Target, ABM domain-containing protein: MAVKAYLEITMQIPAENRKAAAKVYSDYRKPFLETIPGAESKALLVRDEDVQVLHGFDSIEHAEDYLKSEMFTKHVFPCLKPTWTADPEVRIFSVVG

Starting antibody Fv (each chain numbered sequentially): VH: EVQLVQSGAEVKKPGSSVKVSCKASGGTDNPSLVSWVRQAPGQGLEWMGGIFTIFNLKNYAQKFQGRVTITADESTSTAYMELSSLRSEDTAVYYCARTDFEDPDNETVSWGQGTLVTVSS VL: NFMLTQPHSVSESPGKTVTISCTRSSGSIGRKDLYWYQQRPGSAPTTVIYRHDERQSGVPDRFSGSIDSSSNSASLTISGLKTEDEADYYCQSLDSYLSPAVFGGGTKLTVL

This is the structural model for those sequences.
């Protein structure tokens, strides 16, 4: 399957919370890839300033549907929310090239 | 059943701002979208913008971009709509509507009672 | 952006059936983010239909919704008309729940 959309969720996570955030990512990476419609890839990206989860999807619609899915809204989001200090930056891109 | 109670009627002068609140009770942990809709006297419904509870993602109608600010306070289950640089044509009843996404195929849409905003000199 | 066109008014007798159309000007009319609302005089709107054909809880089964892809339109059908059905009816469509929404101009239903 080809990635045709990316969902970027960028979070301001202080150092003391990064282990907890990484555990949420690792606990849900395989279930995401196996059960979320259109899911193609998932990566955890880290800088000193922030943390980003980069999600690859086969469509923009599937990326948007993930944000209201049970996995995200009832499991991933509630577990990540205590780790960040500001509302995350959320961007969805079409792949053109 | 979610009930939405809005703040009371307001009379405003041109050039000022108004902030209308929308408090939810009986809500759930389901993801939700709060939309703001207005209705000028004798006119139809007009969508202004909305806020999705996941990450407080916001979207505004082009017509209101730059004049409207939609926010939410999770601790009080209250959403807010602020409209700035008021003009007489902004006189309308302002409604909030809340969509609760129960699962991928099921939604419930509730409406507030409306807030009359009158803009006059 | 797109527009939704509804007839300005429709009327029909008690016990009969009426259909209110909602035609989208550009882009395909979607099934997931299509709504119908009822507004009685002096009242806030209430929700009749979500997802183009699902009745909200408490809405009588004589209200139904459908989509005709060939005409790029949605329809609200009310059978067994009652005098309390006299109201304004609005359709609403969006490309996704994260996209801007558009309302139709509204249809005044008169029950004679």
């Amino acid at each position: 399957m080809a990635v045709k959309a990316y969902l970027e969720i960028t979070m301001q996570i202080p150092a003391e919370n990064r282990k907890a955030a990484a555990k949420v990512y690792s606990d849900y990476r395989k279930p995401f890839l196996e059960t979320i419609p259109g899911a193609e890839s998932k990566a955890l990206l880290v800088r000193d300033e922030d943390v980003q989860v980069l999600h690859g999807f086969d469509s923009i619609e599937h990326a948007e549907d993930y944000l209201k899915s049970e996995m995200f809204t009832k499991h991933v989001f509630p577990c990540l929310k205590p780790t960040w200090t500001a509302d995350p930056e959320v961007r969805i891109f079409s792949v053109v090239g | 059943e979610v009930q939405l109670v809005q703040s009371g009627a307001e009379v405003k002068k041109p050039g000022s701002s108004v902030k209308v609140s929308c408090k939810a009770s009986g809500g759930t942990d389901n993801p939700s979208l709060v939309s703001w809709v207005r209705q000028a006297p004798g006119q139809g419904l007009e969508w202004m913008g909305g806020i999705f509870t996941i990450f407080n993602l916001k979207n505004y109608a082009q017509k209101f971009q730059g004049r409207v600010t939609i926010t939410a306070d999770e601790s009080t289950s209250t959403a807010y709509m602020e409209l700035s640089s008021l003009r007489s044509e902004d006189t309308a009843v302002y409604y909030c509507a809340r969509t609760d996404f129960e699962d991928p195929d099921n939604e419930t849409v509730s409406w507030g009672q409306g807030t009359l905003v009158t803009v006059s000199s | 952006n797109f527009m939704l066109t509804q007839p300005h008014s429709v009327s029909e007798s008690p016990g009969k059936t009426v259909t209110i159309s909602c035609t989208r000007s550009s882009g395909s009319i979607g099934r997931k983010d299509l709504y119908w609302y009822q507004q009685r005089p002096g009242s806030a709107p209430t929700t009749v239909i979500y997802r183009h054909d699902e009745r909200q809880s408490g809405v009588p089964d004589r209200f139904s919704g459908s989509i005709d892809s060939s005409s790029n339109s949605a329809s609200l059908t009310i059978s067994g008309l009652k005098t309390e059905d006299e109201a304004d009816y609005y359709c609403q469509s969006l490309d996704s729940y994260l996209s801007p929404a558009v309302f139709g101009g509204g249809t005044k239903l008169t029950v004679l």

All structures were modeled, so every effect on binding is a prediction rather than a measurement.

The first candidate combined VH Ile54Pro with VL Lys32Asp and Tyr97Asn, and was expected to reduce affinity sharply. No reliable complex emerged. In the starting template, VH Ile54 lay against target Phe72, Thr73 and Phe77, VL Tyr97 against target Glu64 and Lys68, and VL Lys32 formed salt bridges with target Glu61 and Asp65. Aspartate probably repelled that acidic pair, although its effect was not isolated.

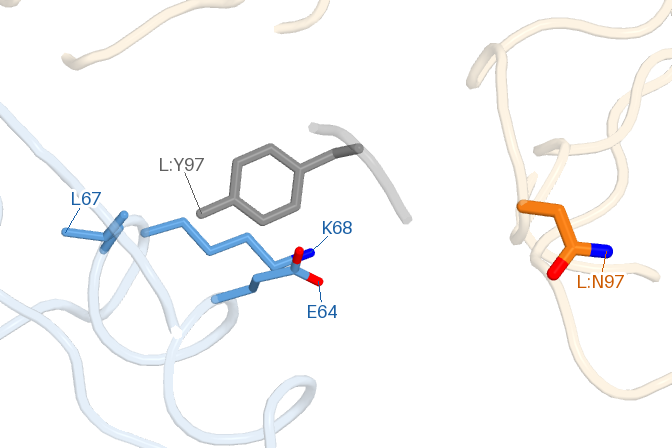
VL Tyr97Asn overlaid on the template pose near target Glu64, Leu67 and Lys68 (old side chain gray, new orange, target blue). These views use one predicted model apiece and draw its polar contacts as dashes; the text counts only contacts that most of the models share.

VH Ile54Leu and Phe55Asn with VL Lys32Val were expected to hurt severely. The model found no dependable placement. Polar asparagine plausibly suited the hydrophobic patch around target Phe72, Phe77 and Val90 poorly, and valine could not replace the lysine's salt bridges.

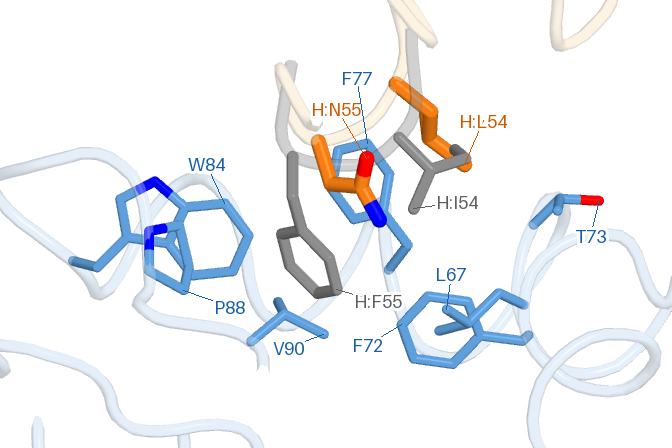
VH Phe55Asn and Ile54Leu overlaid on the template pose near target Phe72, Thr73 and Phe77.

For VH Phe55Leu and Phe101Tyr with VL Tyr97Val, a large loss of affinity was expected. The new contacts could not be resolved. Short, branched valine may have been unable to cover target Glu64 and Lys68 as the tyrosine ring had.

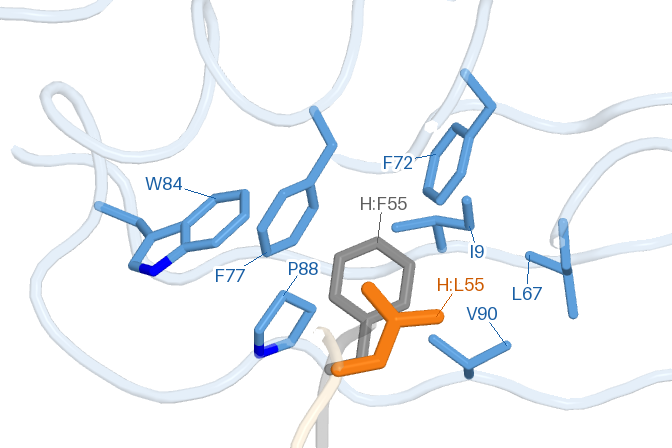
VH Phe55Leu near target Phe72, Phe77 and Val90.

Combining VH Phe101Leu with VL Ser96Leu and Tyr97Phe was expected to hurt greatly. The binding geometry was uncertain, but the leucines removed a ring that had rested on target Lys68 and the serine that had hydrogen-bonded to target Glu64. Either loss could have mattered.

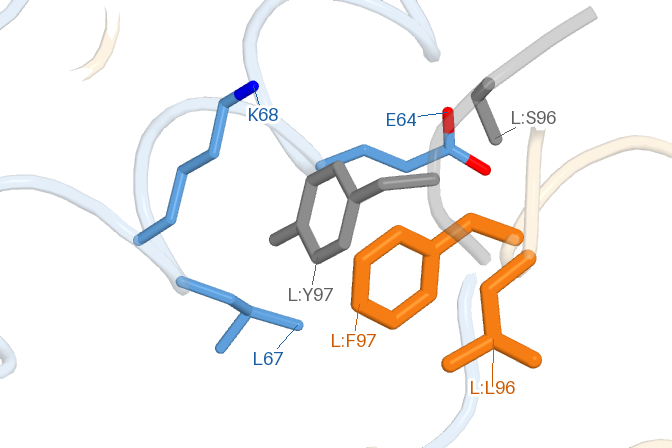
VL Tyr97Phe and Ser96Leu overlaid on the template pose near target Glu64, Leu67 and Lys68.

VH Phe55Gly with VL Leu98Arg was expected to reduce affinity markedly. No credible complex was obtained. Glycine left no side chain to fill the target's hydrophobic patch, and placing arginine near target Glu64 evidently did not compensate.

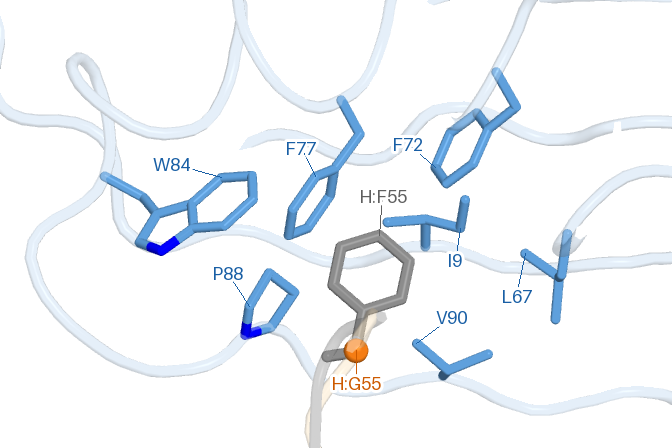
VH Phe55Gly overlaid on the template pose near target Phe72, Phe77 and Trp84.

VH Phe52Tyr and Phe101Tyr with VL Tyr97Phe were expected to enhance affinity, and this candidate became the template. Where VH Phe52 had only grazed the target, tyrosine hydrogen-bonded to the backbone of target Leu67, a plausible source of the gain. VH Tyr101 still rested on target Lys68, and VL Phe97 kept the packing against target Glu64 and Lys68 without the former hydrogen bonds. Nearby, VH Pro104 reached target Asp65, while VL Leu98 left target Glu64 and VL Asp33 approached its like charge.

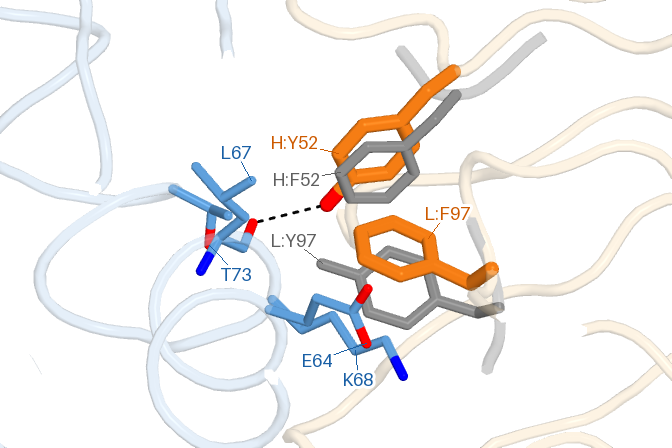
VL Tyr97Phe and VH Phe52Tyr near target Glu64, Leu67 and Lys68.

Pairing VH Phe55Leu with VL Lys32Arg was expected to help greatly, and both were carried forward. Leucine covered less of the hydrophobic patch but retained target Phe72 and Phe77, while VH Asn56 and Leu57 settled against target Asp87 and Val90, respectively. Arginine kept the salt bridge to target Asp65 and exchanged that to Glu61 for a backbone hydrogen bond, though it neared the positive target Lys68. Closer seating of the VH loop may have outweighed a hydrogen bond lost between VH Asn30 and target Lys74.

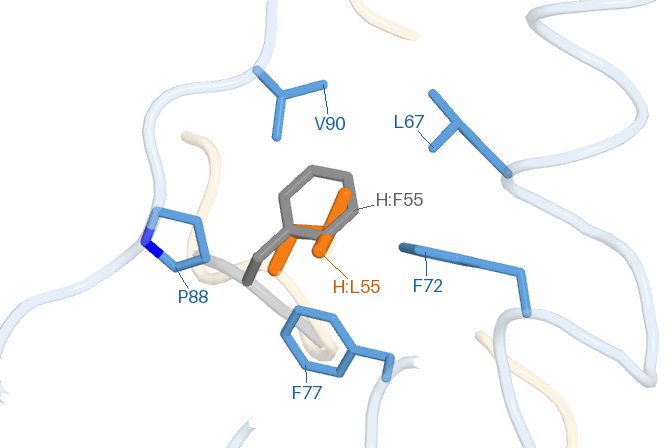
VH Phe55Leu near target Leu67, Phe72 and Phe77.

With VH Ile54Leu and Thr108Ile plus VL Glu54Lys, affinity was expected to stay about the same, so the template was retained. VH Leu54 added target Phe72 to the existing contacts with Thr73 and Phe77. The other two positions had no stable contact before or after, and VL Arg51 came near the like-charged target Lys68.

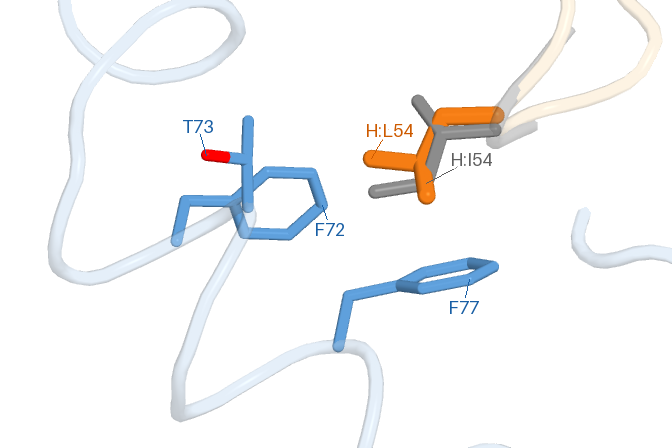
VH Ile54Leu near target Phe72, Thr73 and Phe77.

VH Pro104Asn with VL Arg32Glu and Phe97Trp was expected to reduce affinity steeply. The complex could not be modeled reliably. Glutamate would have faced the acidic target Glu61 and Asp65, making repulsion likely. Losing the proline's packing or crowding target Glu64 and Lys68 with tryptophan may also have contributed.

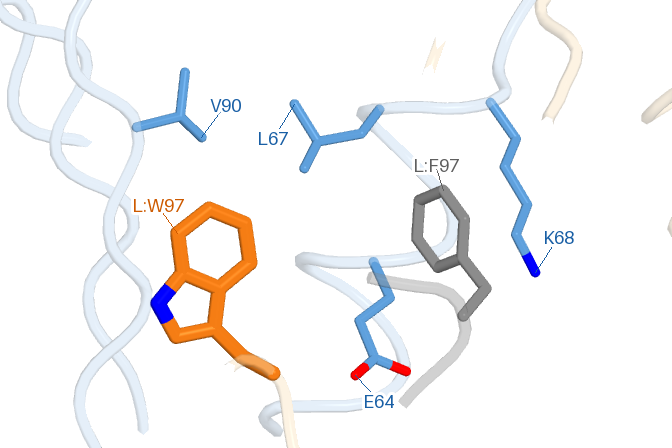
VL Phe97Trp overlaid on the template pose near target Glu64, Leu67 and Lys68.

The next candidate, VH Ile54Leu and Tyr101Asn with VL Arg32Lys, was expected to hurt badly. VH Asn101 scarcely reached target Lys68, and VH Pro104 lost target Asp65, although VL Lys32 bridged both target Glu61 and Asp65. This suggested that the long aliphatic portion of target Lys68 was better covered by an aromatic ring.

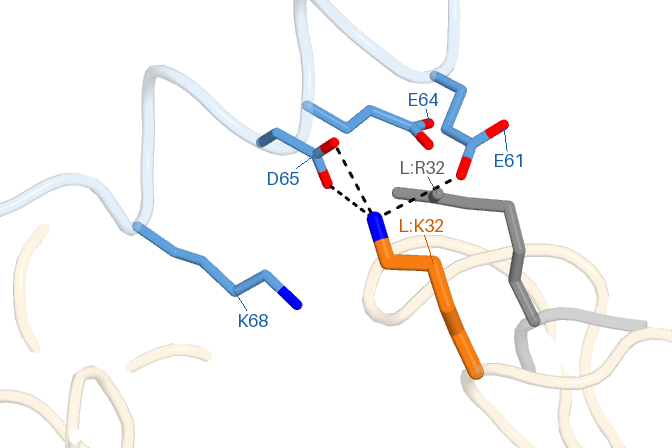
VL Arg32Lys near target Glu61, Asp65 and Lys68.

VH Leu55Phe with VL Arg32Lys and Phe97Tyr restored three starting residues and was expected to reduce affinity substantially. Phenylalanine again spread to target Ile9, Trp84, Pro88 and Val90, lysine paired with target Glu61 and Asp65, and tyrosine hydrogen-bonded to the target Glu64 backbone. These apparently favorable contacts did not explain the result.

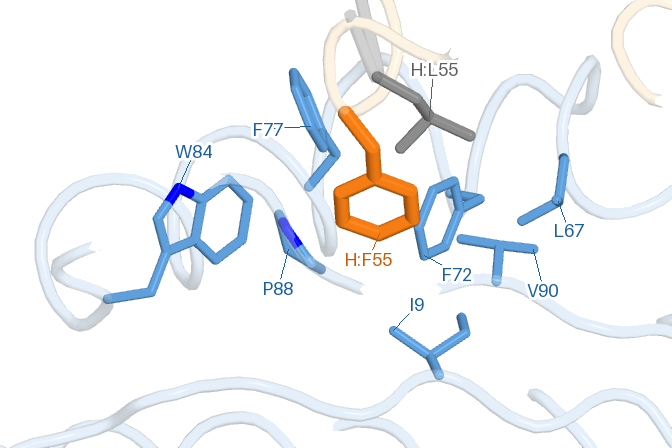
VH Leu55Phe near target Phe72, Phe77, Trp84 and Pro88.

Together, VH Ile54Leu, Asp103Thr and Asp105Leu were expected to help, giving a new template. VH Leu54 kept target Thr73 and Phe77, VH Thr103 made no stable contact, and VH Leu105 only brushed target Asp65. VH Pro104 gained packing against target Lys68, while VL Arg32 lost its backbone hydrogen bond. Removing two negative charges from a loop near the acidic target helix may have eased repulsion, but no mutation was tested alone.

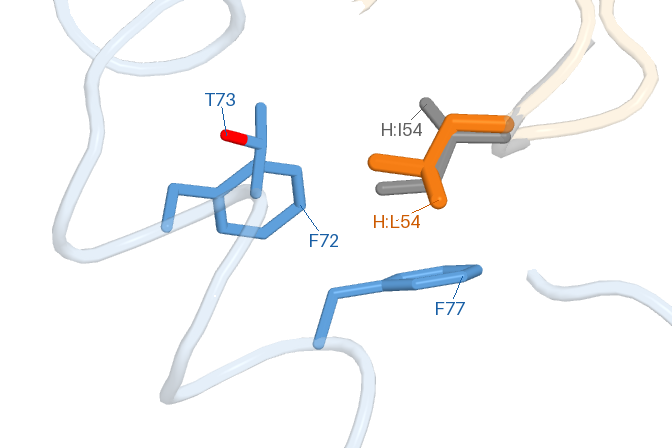
VH Ile54Leu beside target Phe72, Thr73 and Phe77.

VH Leu54Ile with VL Leu94Gln was expected to make little difference and was not adopted. Both isomers at VH 54 lay against target Thr73 and Phe77, suggesting that either fitted, and neither residue at VL 94 engaged the target steadily. A backbone hydrogen bond from VH Asp29 to target Lys74 disappeared without evident cost.

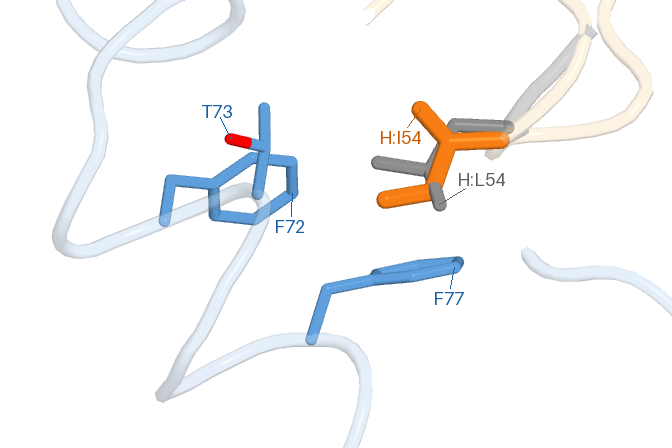
VH Leu54Ile near target Phe72, Thr73 and Phe77.

Introducing VH Pro104Trp with VL Asp95Tyr and Phe97Ile was expected to hurt severely. Tryptophan met target Pro37 instead of Asp65 and Lys68, VL Tyr95 had no stable contact, and VL Ile97 kept target Leu67 but lost Glu64 and Lys68. Both loops thus appeared to loosen their hold on the helix.

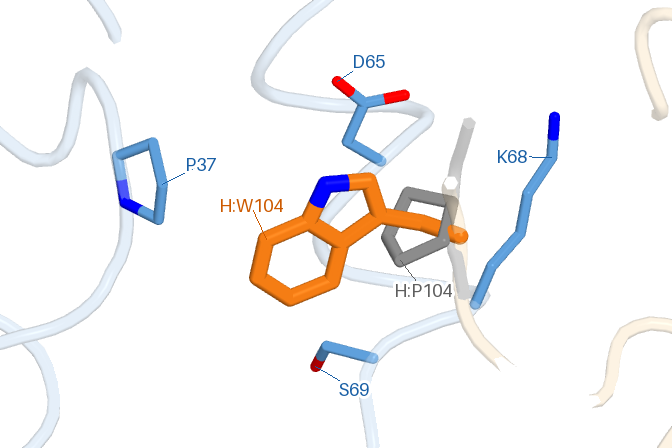
VH Pro104Trp with target Pro37, Asp65 and Lys68.

VH Pro104Asp and VL Leu98Val were expected to reduce affinity greatly. Aspartate gave up the proline's packing against target Asp65 and Lys68, possibly because Asp65 repelled it. Valine merely traded a marginal contact with target Leu67 for one with Ile92.

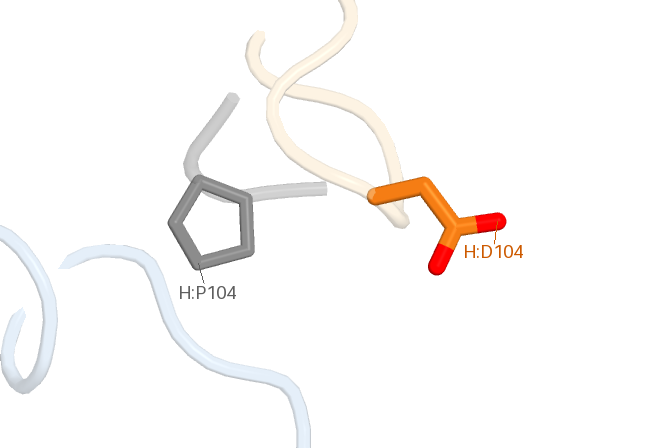
VH Pro104Asp with the template overlaid on the new pose and no target residue close enough to draw.

For VH Leu54Gln, Leu55Val and Leu57Phe, the expected effect was a steep fall in affinity. No trustworthy placement was found. The three leucines had together covered target Phe72, Thr73, Phe77 and Val90, and replacements that were respectively polar, shorter and bulkier probably disrupted that fit.

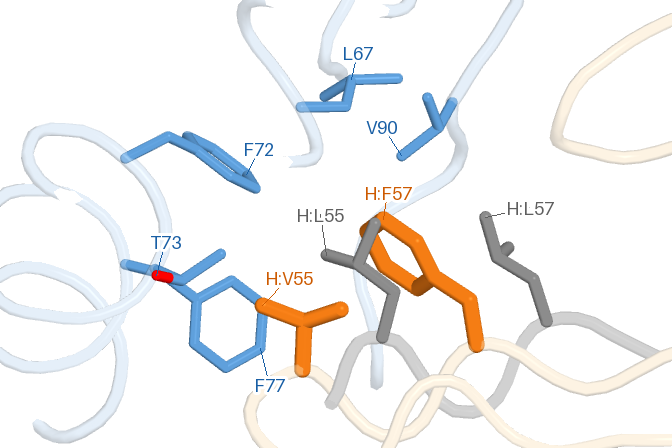
VH Leu55Val and Leu57Phe near target Phe72, Phe77 and Val90.

VH Pro104Leu with VL Asp95Ile and Phe97Leu was expected to hurt markedly. VH Leu104 preserved contact with target Asp65 and Lys68, and VL 95 remained peripheral. VL Leu97 kept target Leu67 and Lys68 but replaced packing against Glu64 with a backbone hydrogen bond. These modest shifts explained little, although the loss of proline's rigidity or of the aromatic ring may have mattered.

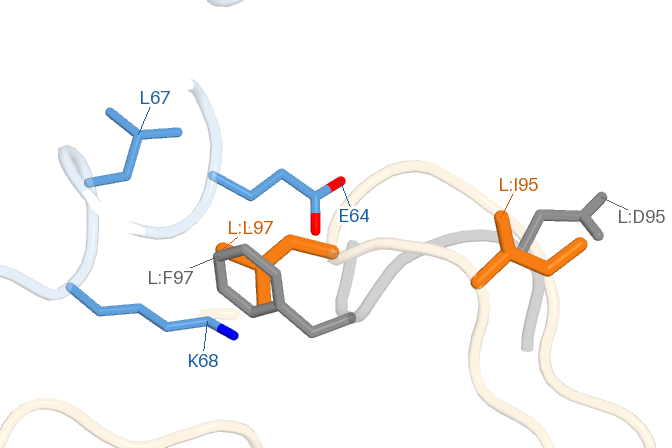
VL Phe97Leu and Asp95Ile near target Glu64, Leu67 and Lys68.

The best design carried VH Phe52Tyr, Ile54Leu, Phe55Leu, Phe101Tyr, Asp103Thr and Asp105Leu with VL Lys32Arg and Tyr97Phe, which together were expected to enhance affinity greatly over the start. Its sequence was: VH: EVQLVQSGAEVKKPGSSVKVSCKASGGTDNPSLVSWVRQAPGQGLEWMGGIYTLLNLKNYAQKFQGRVTITADESTSTAYMELSSLRSEDTAVYYCARTDYETPLNETVSWGQGTLVTVSS VL: NFMLTQPHSVSESPGKTVTISCTRSSGSIGRRDLYWYQQRPGSAPTTVIYRHDERQSGVPDRFSGSIDSSSNSASLTISGLKTEDEADYYCQSLDSFLSPAVFGGGTKLTVL

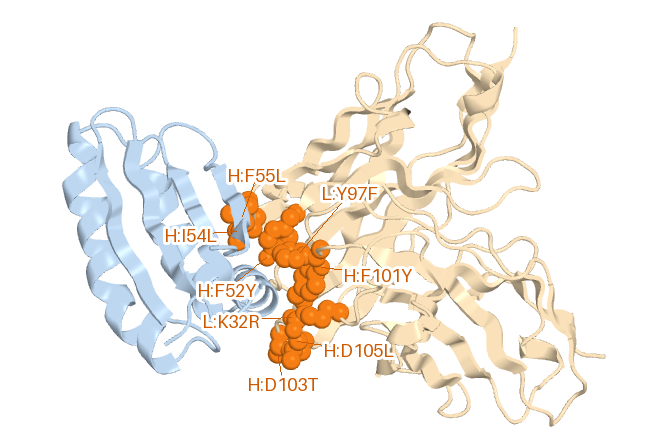
The final complex, with the target pale blue, the binder pale orange and side chains differing from the start as orange spheres.

Overall, the predictions favored a binder that held two neighboring target surfaces. On the patch formed by target Phe72, Thr73, Phe77 and Val90, they favored aliphatic side chains: leucine or isoleucine at VH 54 and leucine at VH 55 and 57. Along the helix from target Glu61 to Lys68, they favored arginine at VL 32 against Asp65, with VL Phe97, VH Tyr101 and VH Pro104 around Lys68, and fewer acidic residues in that VH loop. Hydrogen bonds from VH Tyr52, VH Asn56 and VL Ser96 to target Leu67, Asp87 and Glu64, respectively, supported this core, as did a salt bridge from VH Asp29 to target Lys74.

Because mutations came in groups, individual preferences remained inferences. The predictions disfavored candidates with an acid at VL 32 or VH 104, a small or polar residue at VH 55, or no aromatic ring at VL 97 or VH 101.